# Fitting a nanobody to a MarR-type protein

A charged helical surface poses an awkward problem for a binder. Its side chains are comfortable in water, and a partner that covers them must replace that solvation with hydrogen bonds, salt bridges or close packing. The site here, on an HTH MarR-type domain-containing protein from Oscillospiraceae, mixes arginines and acidic residues with scattered nonpolar ones.

Target sequence: MTTIQEFNQIDGRISSLYHAAALKMGLSDSEFRILYTLAVNAPGYLQSALREATGMGRSTVNSALKKLEREGILTLSPGSGRHTCVSLTAQGHRLAERTVCRLIRLEDRIYAGWTAEEQALLLRLNRDFTEKLEAIVASL

Starting nanobody: QVQLVESGGGLVQPRGSLRLSCAASGFTFHLYDMSWYRQAPGKEREMVSTIRYSDGKTNYSDSVKGRFTISRDNAKNTVYLHMNSLKPEDTAVYYCNAENEFMSPWGQGTQVTVSS

This is the structural model for those sequences.
């Protein structure tokens, strides 16, 4: 098994584990990613930045945000200029606290076990691979 | 790597003021309770002040109430301790601590010396 073949198996397992976490938290994958992204960032997060950070399509993000707003988990409000801001409500903060916030703090512990050099190398190699893969995909 | 780096300590006269800073990196700062502790020579480390991440509620030891103010800036990943009306009894190494249910990392400390 080549290095890239093993990496792809690991990546598939990681994706499956995050899906399993979402199920255990009672969240769809879309809700999980939105809630996670809002929890790791400061309040008043832009909707456009949310699409970029999650990698989700525009209609998927919009549908999940509207559902969460109807459920009282978050609010959509005007941001700077013509942008929309997404903010958790008090109910949304309580939901995040019992779900994604605990997971985020556990993830912090995983990374705390690695050196600064290991973390920097992980980011550098993954960024380089992503950039080159984007070019390959664009030329298909 | 988790890091907490204190700064702002030094020598100050009684009734003087100092502002301590603690810059954090390597963890999701806004999801951690932040605290200042201090340790004088020959004494146990003691809590000075805490600020809760969820609602910003602050607590102070009786010895510093009304004189010290803790604050945090989540955008800068920094916690502060404003110290006013300093007394010789405040002389200690001051430590920054971040805490949740899984980790409790500490800074290296910054010396505060109050003498006339």
């Amino acid at each position: 098994m080549t290095t890239i073949q093993e990496f792809n198996q690991i990546d598939g397992r990681i994706s499956s584990l995050y899906h399993a976490a979402a199920l255990k938290m009672g969240l769809s994958d879309s809700e999980f990613r939105i809630l996670y992204t809002l929890a790791v960032n400061a309040p008043g997060y832009l909707q456009s930045a949310l699409r970029e950070a999650t990698g989700m399509g525009r209609s998927t993000v919009n549908s999940a945000l509207k559902k969460l707003e109807r459920e009282g988990i978050l609010t959509l409000s005007p941001g700077s200029g013509r942008h929309t801001c997404v903010s958790l409500t008090a109910q949304g903060h309580r939901l995040a606290e019992r779900t994604v916030c605990r997971l985020i703090r556990l993830e912090d512990r995983i990374y705390a076990g690695w050196t600064a050099e290991e973390q920097a190398l992980l980011l550098r190699l993954n960024r380089d691979f992503t950039e080159k893969l984007e070019a390959i995909v664009a030329s298909l | 790597q988790v890091q907490l780096v204190e700064s702002g300590g030094g020598l100050v006269q009684p009734r003087g003021s100092l502002r301590l800073s603690c810059a954090a990196s390597g963890f999701t700062f806004h999801l951690y309770d932040m605290s200042w502790y201090r340790q004088a020579p020959g004494k146990e480390r003691e809590m000075v002040s805490t600020i809760r991440y969820s609602d910003g509620k602050t607590n102070y030891s009786d010895s510093v109430k009304g004189r010290f103010t803790i604050s945090r800036d989540n955008a800068k990943n920094t916690v502060y301790l404003h110290m006013n009306s300093l007394k010789p009894e405040d002389t200690a190494v001051y430590y920054c601590n971040a805490e949740n249910e899984f980790m409790s990392p500490w800074g290296q400390g910054t010396q505060v010396t109050v003498s006339s």

Every structure and outcome described here is computed rather than measured. A script chooses the edits and applies them to the parent sequence, the best design so far. Numbering runs sequentially along each chain, without an antibody scheme, and residues belong to the nanobody unless marked as the target's.

At the start, the binding loop CDR1 lies against target Val40, Ile104 and Asp108, CDR2 reaches target Glu97, and CDR3 covers target Arg102, Arg105 and Arg109.

Variant 1. Phe27→Trp/Leu31→Met/Phe102→Leu scores far below the parent sequence. In the parent, Phe27 rests against target Asp108, Leu31 sits among target Cys101, Ile104 and Arg105, and Phe102 spans target Leu106 and the nearby arginines. Reshaping all three may spoil the fit, but the variant has no reliable predicted placement, and no single edit can be blamed.

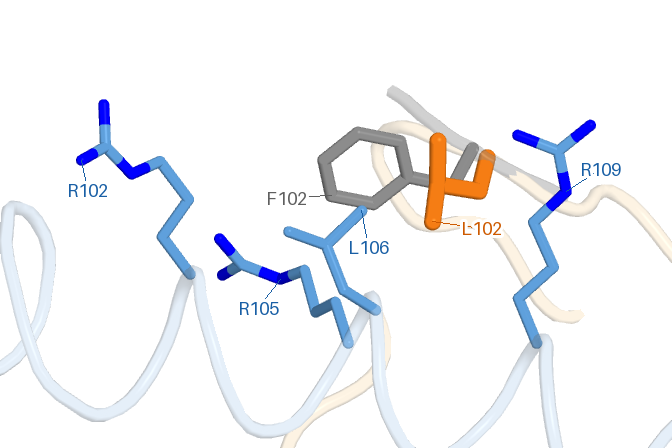
Phe102→Leu, with the old side chain in gray, the new one in orange, and target Arg102, Arg105, Leu106 and Arg109 in blue. In every panel, a dashed line is a polar contact in that particular model; a bond that most other predictions lack is treated as absent in the text.

Variant 2. With Thr28→His in CDR1, the modelled interaction gets stronger. Histidine keeps threonine's contact with target Ile104 and its hydrogen bonds to target Asp108, while adding packing against target Val40 and Asp108. A polar ring plausibly covers more surface without abandoning the carboxylate. Elsewhere, Gln1 gains a backbone hydrogen bond with target Gln119. His28 is carried forward.

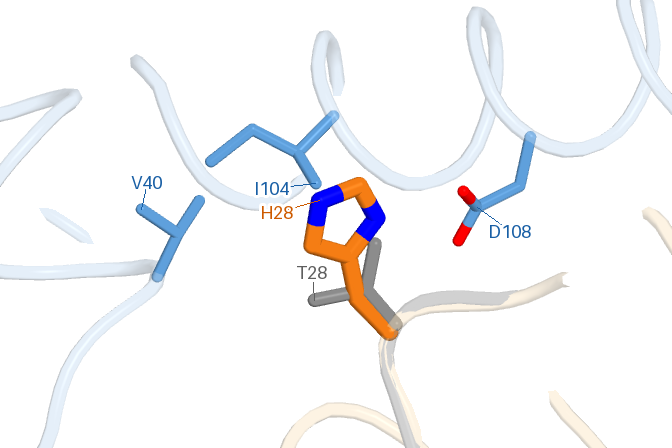
Thr28→His beside target Val40, Ile104 and Asp108.

Variant 3. Ser54→Phe/Glu99→Arg scores about level with the parent sequence. Ser54 in CDR2 has no consistent partner, whereas phenylalanine reaches target His93, Arg94 and Glu97. Position 99 in CDR3 makes no lasting contact in either form. The added packing brings no evident benefit, so the parent stays.

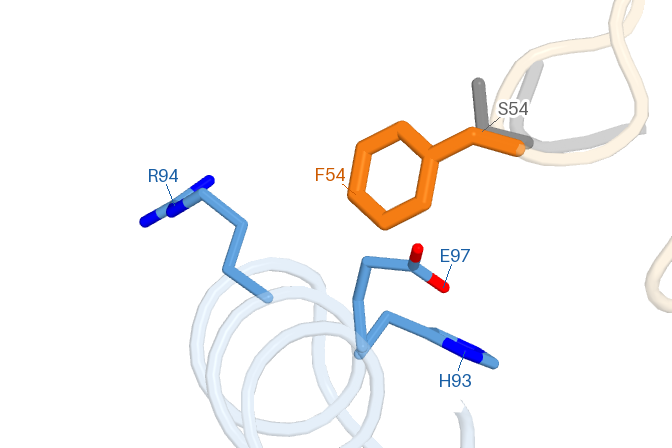
Ser54→Phe with target His93, Arg94 and Glu97.

Variant 4. Arg52→Gly/Tyr53→Trp/Asn100→Ser is far superior by the score. Tyr53's hydrogen bonds to target Glu97 and Arg105 give way to tryptophan lying against target Glu97 and Cys101. Position 52 remains without a steady partner, and Ser100 only grazes target Arg105, which Asn100 leaned on. Leu31 gains a backbone hydrogen bond with that arginine and Tyr32 settles against target Arg105 and Asp108, although Gln1 loses its hydrogen bond. The broad indole and two smaller side chains may let the loops seat better. All three edits are kept, their separate contributions unknown.

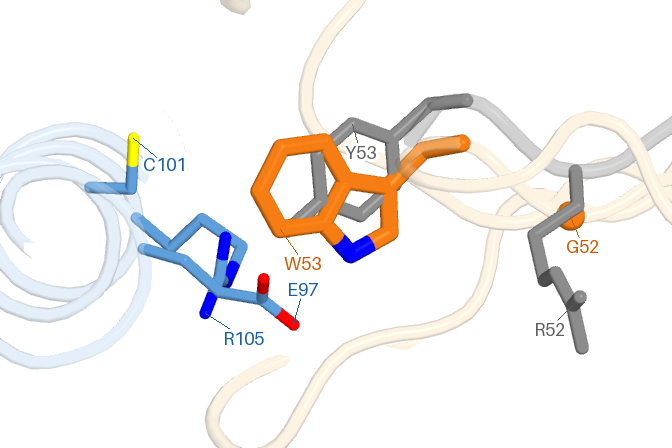
Tyr53→Trp and Arg52→Gly with target Glu97, Cys101 and Arg105.

Variant 5. Tyr32→Gly/Ser54→Arg/Glu101→Lys makes the modelled interaction much weaker. No dependable pose emerges, so any explanation rests on the parent's contacts. Glycine removes the ring and hydroxyl that engage target Asp108, and lysine reverses the charge that pairs with target Arg105. Arg54 adds another positive charge to a binder facing an arginine-rich site. Any of these could contribute.

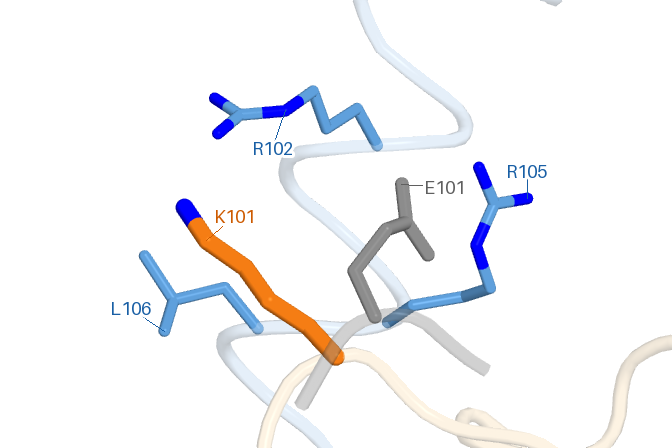
Glu101→Lys laid onto the parent's pose, near target Arg102, Arg105 and Leu106.

Variant 6. Tyr32→Trp in CDR1 scores below the parent sequence. Tryptophan retains the hydrogen bond to target Asp108 and extends the packing to target Arg109. Gln1 and Trp53 also gain contacts, but Glu101 loses its salt bridge to target Arg105, and Met103 leaves target Asp108. The larger ring seems to cost more elsewhere than it earns.

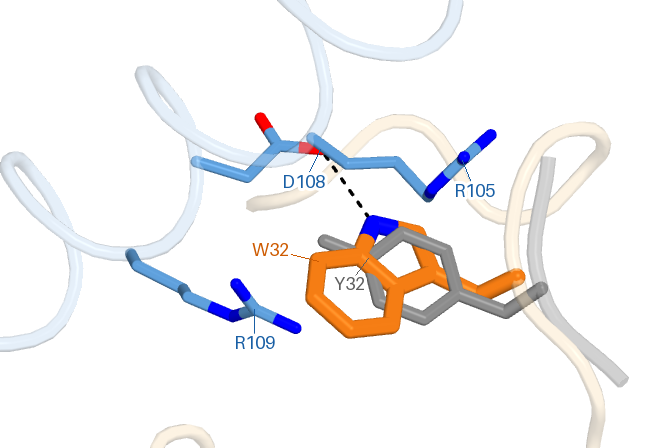
Tyr32→Trp beside target Arg105, Asp108 and Arg109.

Variant 7. Phe27→Tyr/Trp53→Lys is far inferior by the score. Tyr27 meets target Asp108 much as phenylalanine does. Lys53 trades the indole's packing for a salt bridge with target Glu97, which also puts its charge close to target Arg105. Lost packing and repulsion are likely costs, though the edit at 27 cannot be cleared.

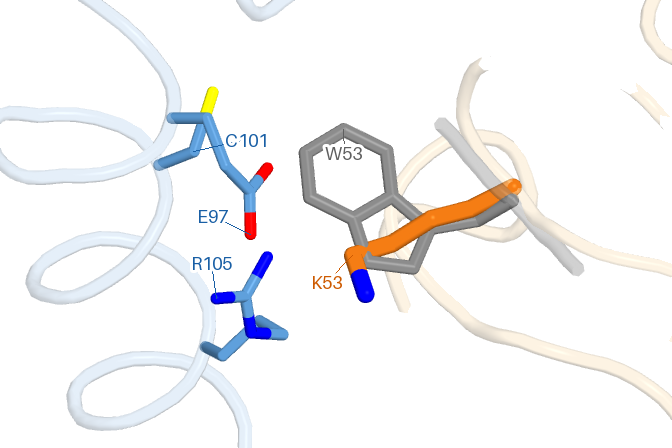
Trp53→Lys with target Glu97, Cys101 and Arg105.

Variant 8. After Ser100→Leu/Glu101→Ser in CDR3, the modelled interaction is much weaker. Serine cannot replace Glu101's salt bridge to target Arg105, and leucine adds bulk where Ser100 just brushes the same arginine. Lost charge pairing or crowding could be responsible, but the predicted complex is too uncertain to tell.

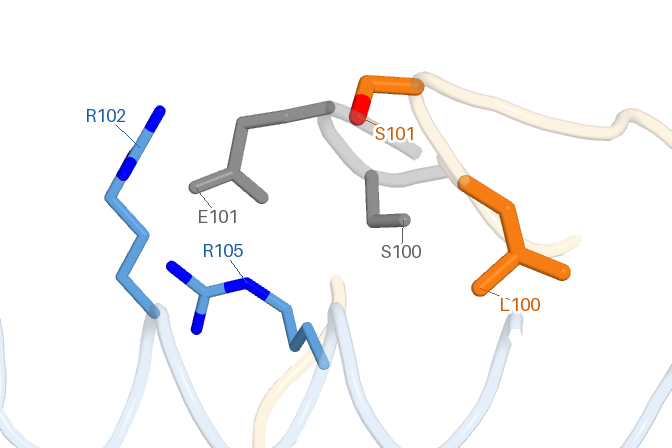
Glu101→Ser and Ser100→Leu laid onto the parent's pose, with target Arg102 and Arg105.

Variant 9. Phe27→Trp/Leu31→Ala/Tyr32→Phe scores far below the parent sequence. Alanine removes most of the side chain nestled against target Cys101 and Ile104, Phe32 lacks the hydroxyl that bonds to target Asp108, and Trp27 needs more room beside that aspartate. These remain possible causes only, since the nanobody finds no convincing position on the target.

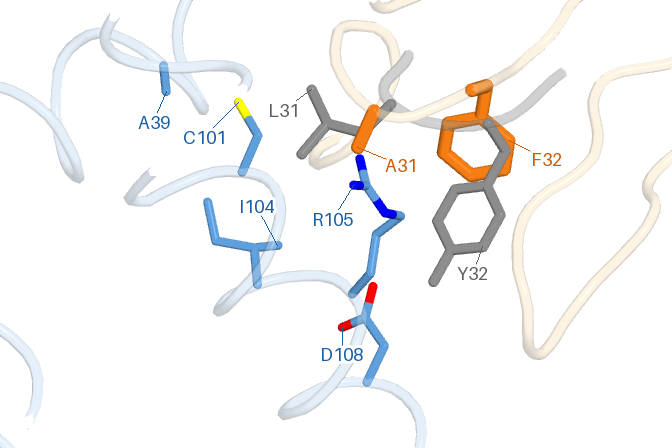
Leu31→Ala and Tyr32→Phe with target Ala39, Cys101, Ile104, Arg105 and Asp108.

Variant 10. His30→Tyr in CDR1 is inferior by the score. Histidine touches target Val40 and hydrogen-bonds to the backbone of target Ala39. Tyrosine packs against both residues and bonds to both backbones. The contacts look richer and do not explain the decline.

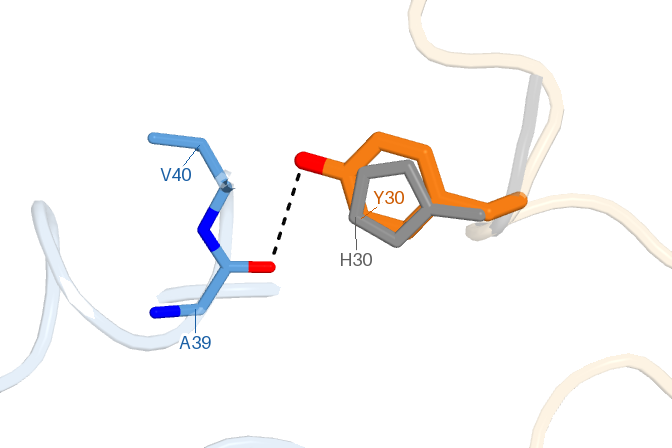
His30→Tyr next to target Ala39 and Val40.

Variant 11. With His28→Thr/Ser54→Phe, the modelled interaction gets much weaker. Threonine keeps the hydrogen bonds to target Asp108 but gives up histidine's packing there and on target Val40. Phe54 reaches only target His93, and Phe102 gains a backbone hydrogen bond with target Arg109. Variant 2 makes the loss of histidine the likelier cause, although this pair does not isolate it.

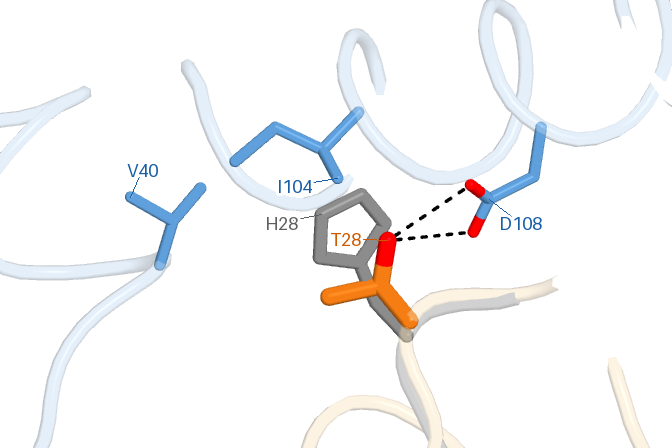
His28→Thr beside target Val40, Ile104 and Asp108.

Variant 12. Ser54→Gln scores below the parent sequence. Serine skims target Glu97, and the longer glutamine makes only glancing contact with target His93, Arg94 and Glu97. A flexible amide may sacrifice some freedom and solvation here without finding a firm partner.

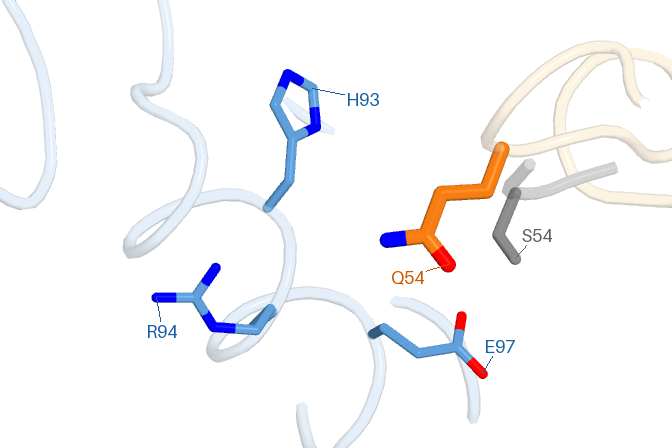
Ser54→Gln with target His93, Arg94 and Glu97.

Variant 13. Ser54→Phe/Glu99→Arg, the pair from variant 3, scores above the parent sequence. Phenylalanine replaces serine's marginal contact with packing across target His93, Arg94 and Glu97, while Trp53 and Ser100 close in on target Arg105. Arg99 has no steady target contact, though it could act indirectly. The parent now carries the edits of variant 4, including neighboring Trp53, and that context apparently changes the pair's value. Both edits are carried forward.

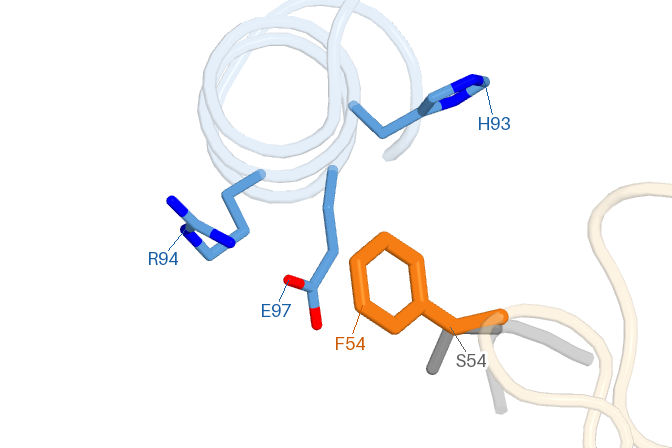
Ser54→Phe beside target His93, Arg94 and Glu97.

Variant 14. Leu31→Met/Glu101→Leu/Phe102→Leu is far inferior by the score. In the parent, Glu101 now pairs with both target Arg102 and Arg105, which leucine cannot do. The variant also loses the aromatic face at 102 and swaps branched Leu31 for a more flexible chain. Its pose is unreliable, but all three edits alter partners of target Arg105, a plausible source of trouble.

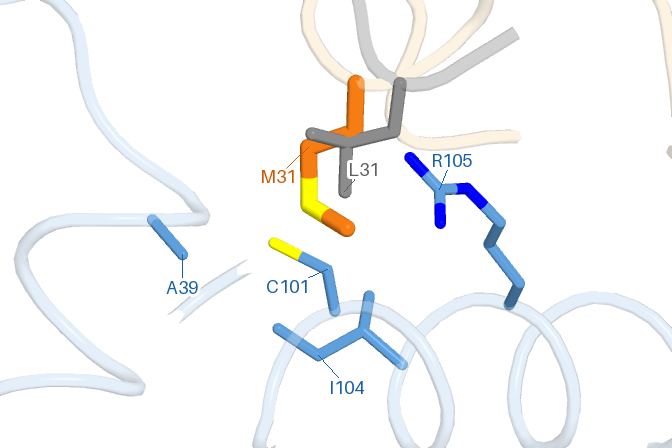
Leu31→Met with target Ala39, Cys101, Ile104 and Arg105.

Variant 15. Phe27→Ile/Phe102→Trp weakens the modelled interaction. Ile27 still touches target Asp108. Trp102 keeps most of phenylalanine's contacts, exchanges packing against target Arg102 for a hydrogen bond to its backbone, and adds a backbone hydrogen bond with target Arg109. Met103 gains target Ala112 as Gln1 loses target Ala116. These mixed changes offer no clear explanation.

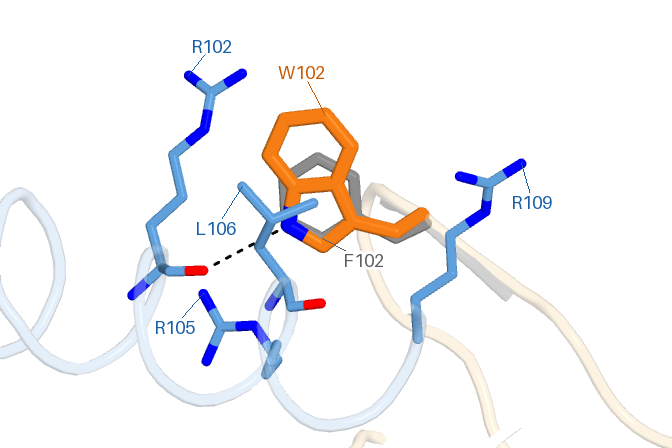
Phe102→Trp among target Arg102, Arg105, Leu106 and Arg109.

Variant 16. Tyr32→Arg/Ser100→Arg/Phe102→Ile scores far below the parent sequence. Two aromatic rings disappear, and positive charges arrive at two positions that touch target Arg105 in the parent. Repulsion and lost packing are reasonable suspects, though there is no trustworthy pose to check them against.

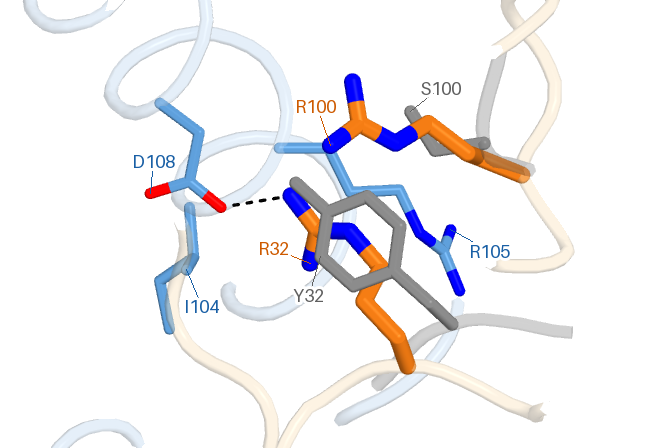
Tyr32→Arg and Ser100→Arg with target Ile104, Arg105 and Asp108.

The best design overall is variant 13, which carries Thr28→His/Arg52→Gly/Tyr53→Trp/Ser54→Phe/Glu99→Arg/Asn100→Ser. It scores far above the starting nanobody, and its interface is predicted with confidence.

Final sequence: QVQLVESGGGLVQPRGSLRLSCAASGFHFHLYDMSWYRQAPGKEREMVSTIGWFDGKTNYSDSVKGRFTISRDNAKNTVYLHMNSLKPEDTAVYYCNARSEFMSPWGQGTQVTVSS

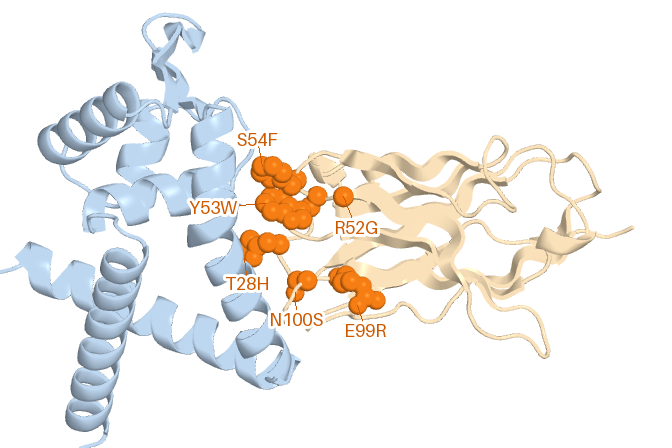
The whole final complex, with the target in pale blue, the nanobody in pale orange and the side chains that differ from the start as orange spheres.

Against this target, the predictions favor rings laid across charged side chains, supported by well-placed polar contacts. In CDR1, that means His28 and Tyr32 hydrogen-bonding to target Asp108, and His30 beside target Ala39 and Val40. In CDR2, they favor Trp53 and Phe54 around target Glu97, in the company of Gly52, Arg99 and Ser100. The best model also retains Phe27 against target Asp108 and surrounds target Arg105 with nonpolar Leu31, acidic Glu101 and aromatic Phe102, although these four positions are only ever edited in combinations.

The predictions disfavor variants that remove the acid at 101, bring positive charge near target Arg105, or reshape Leu31 or Phe102. They also disfavor tyrosine at 30, tryptophan at 32 and glutamine at 54: a larger side chain that reaches more of the target does not necessarily give a stronger modelled interaction.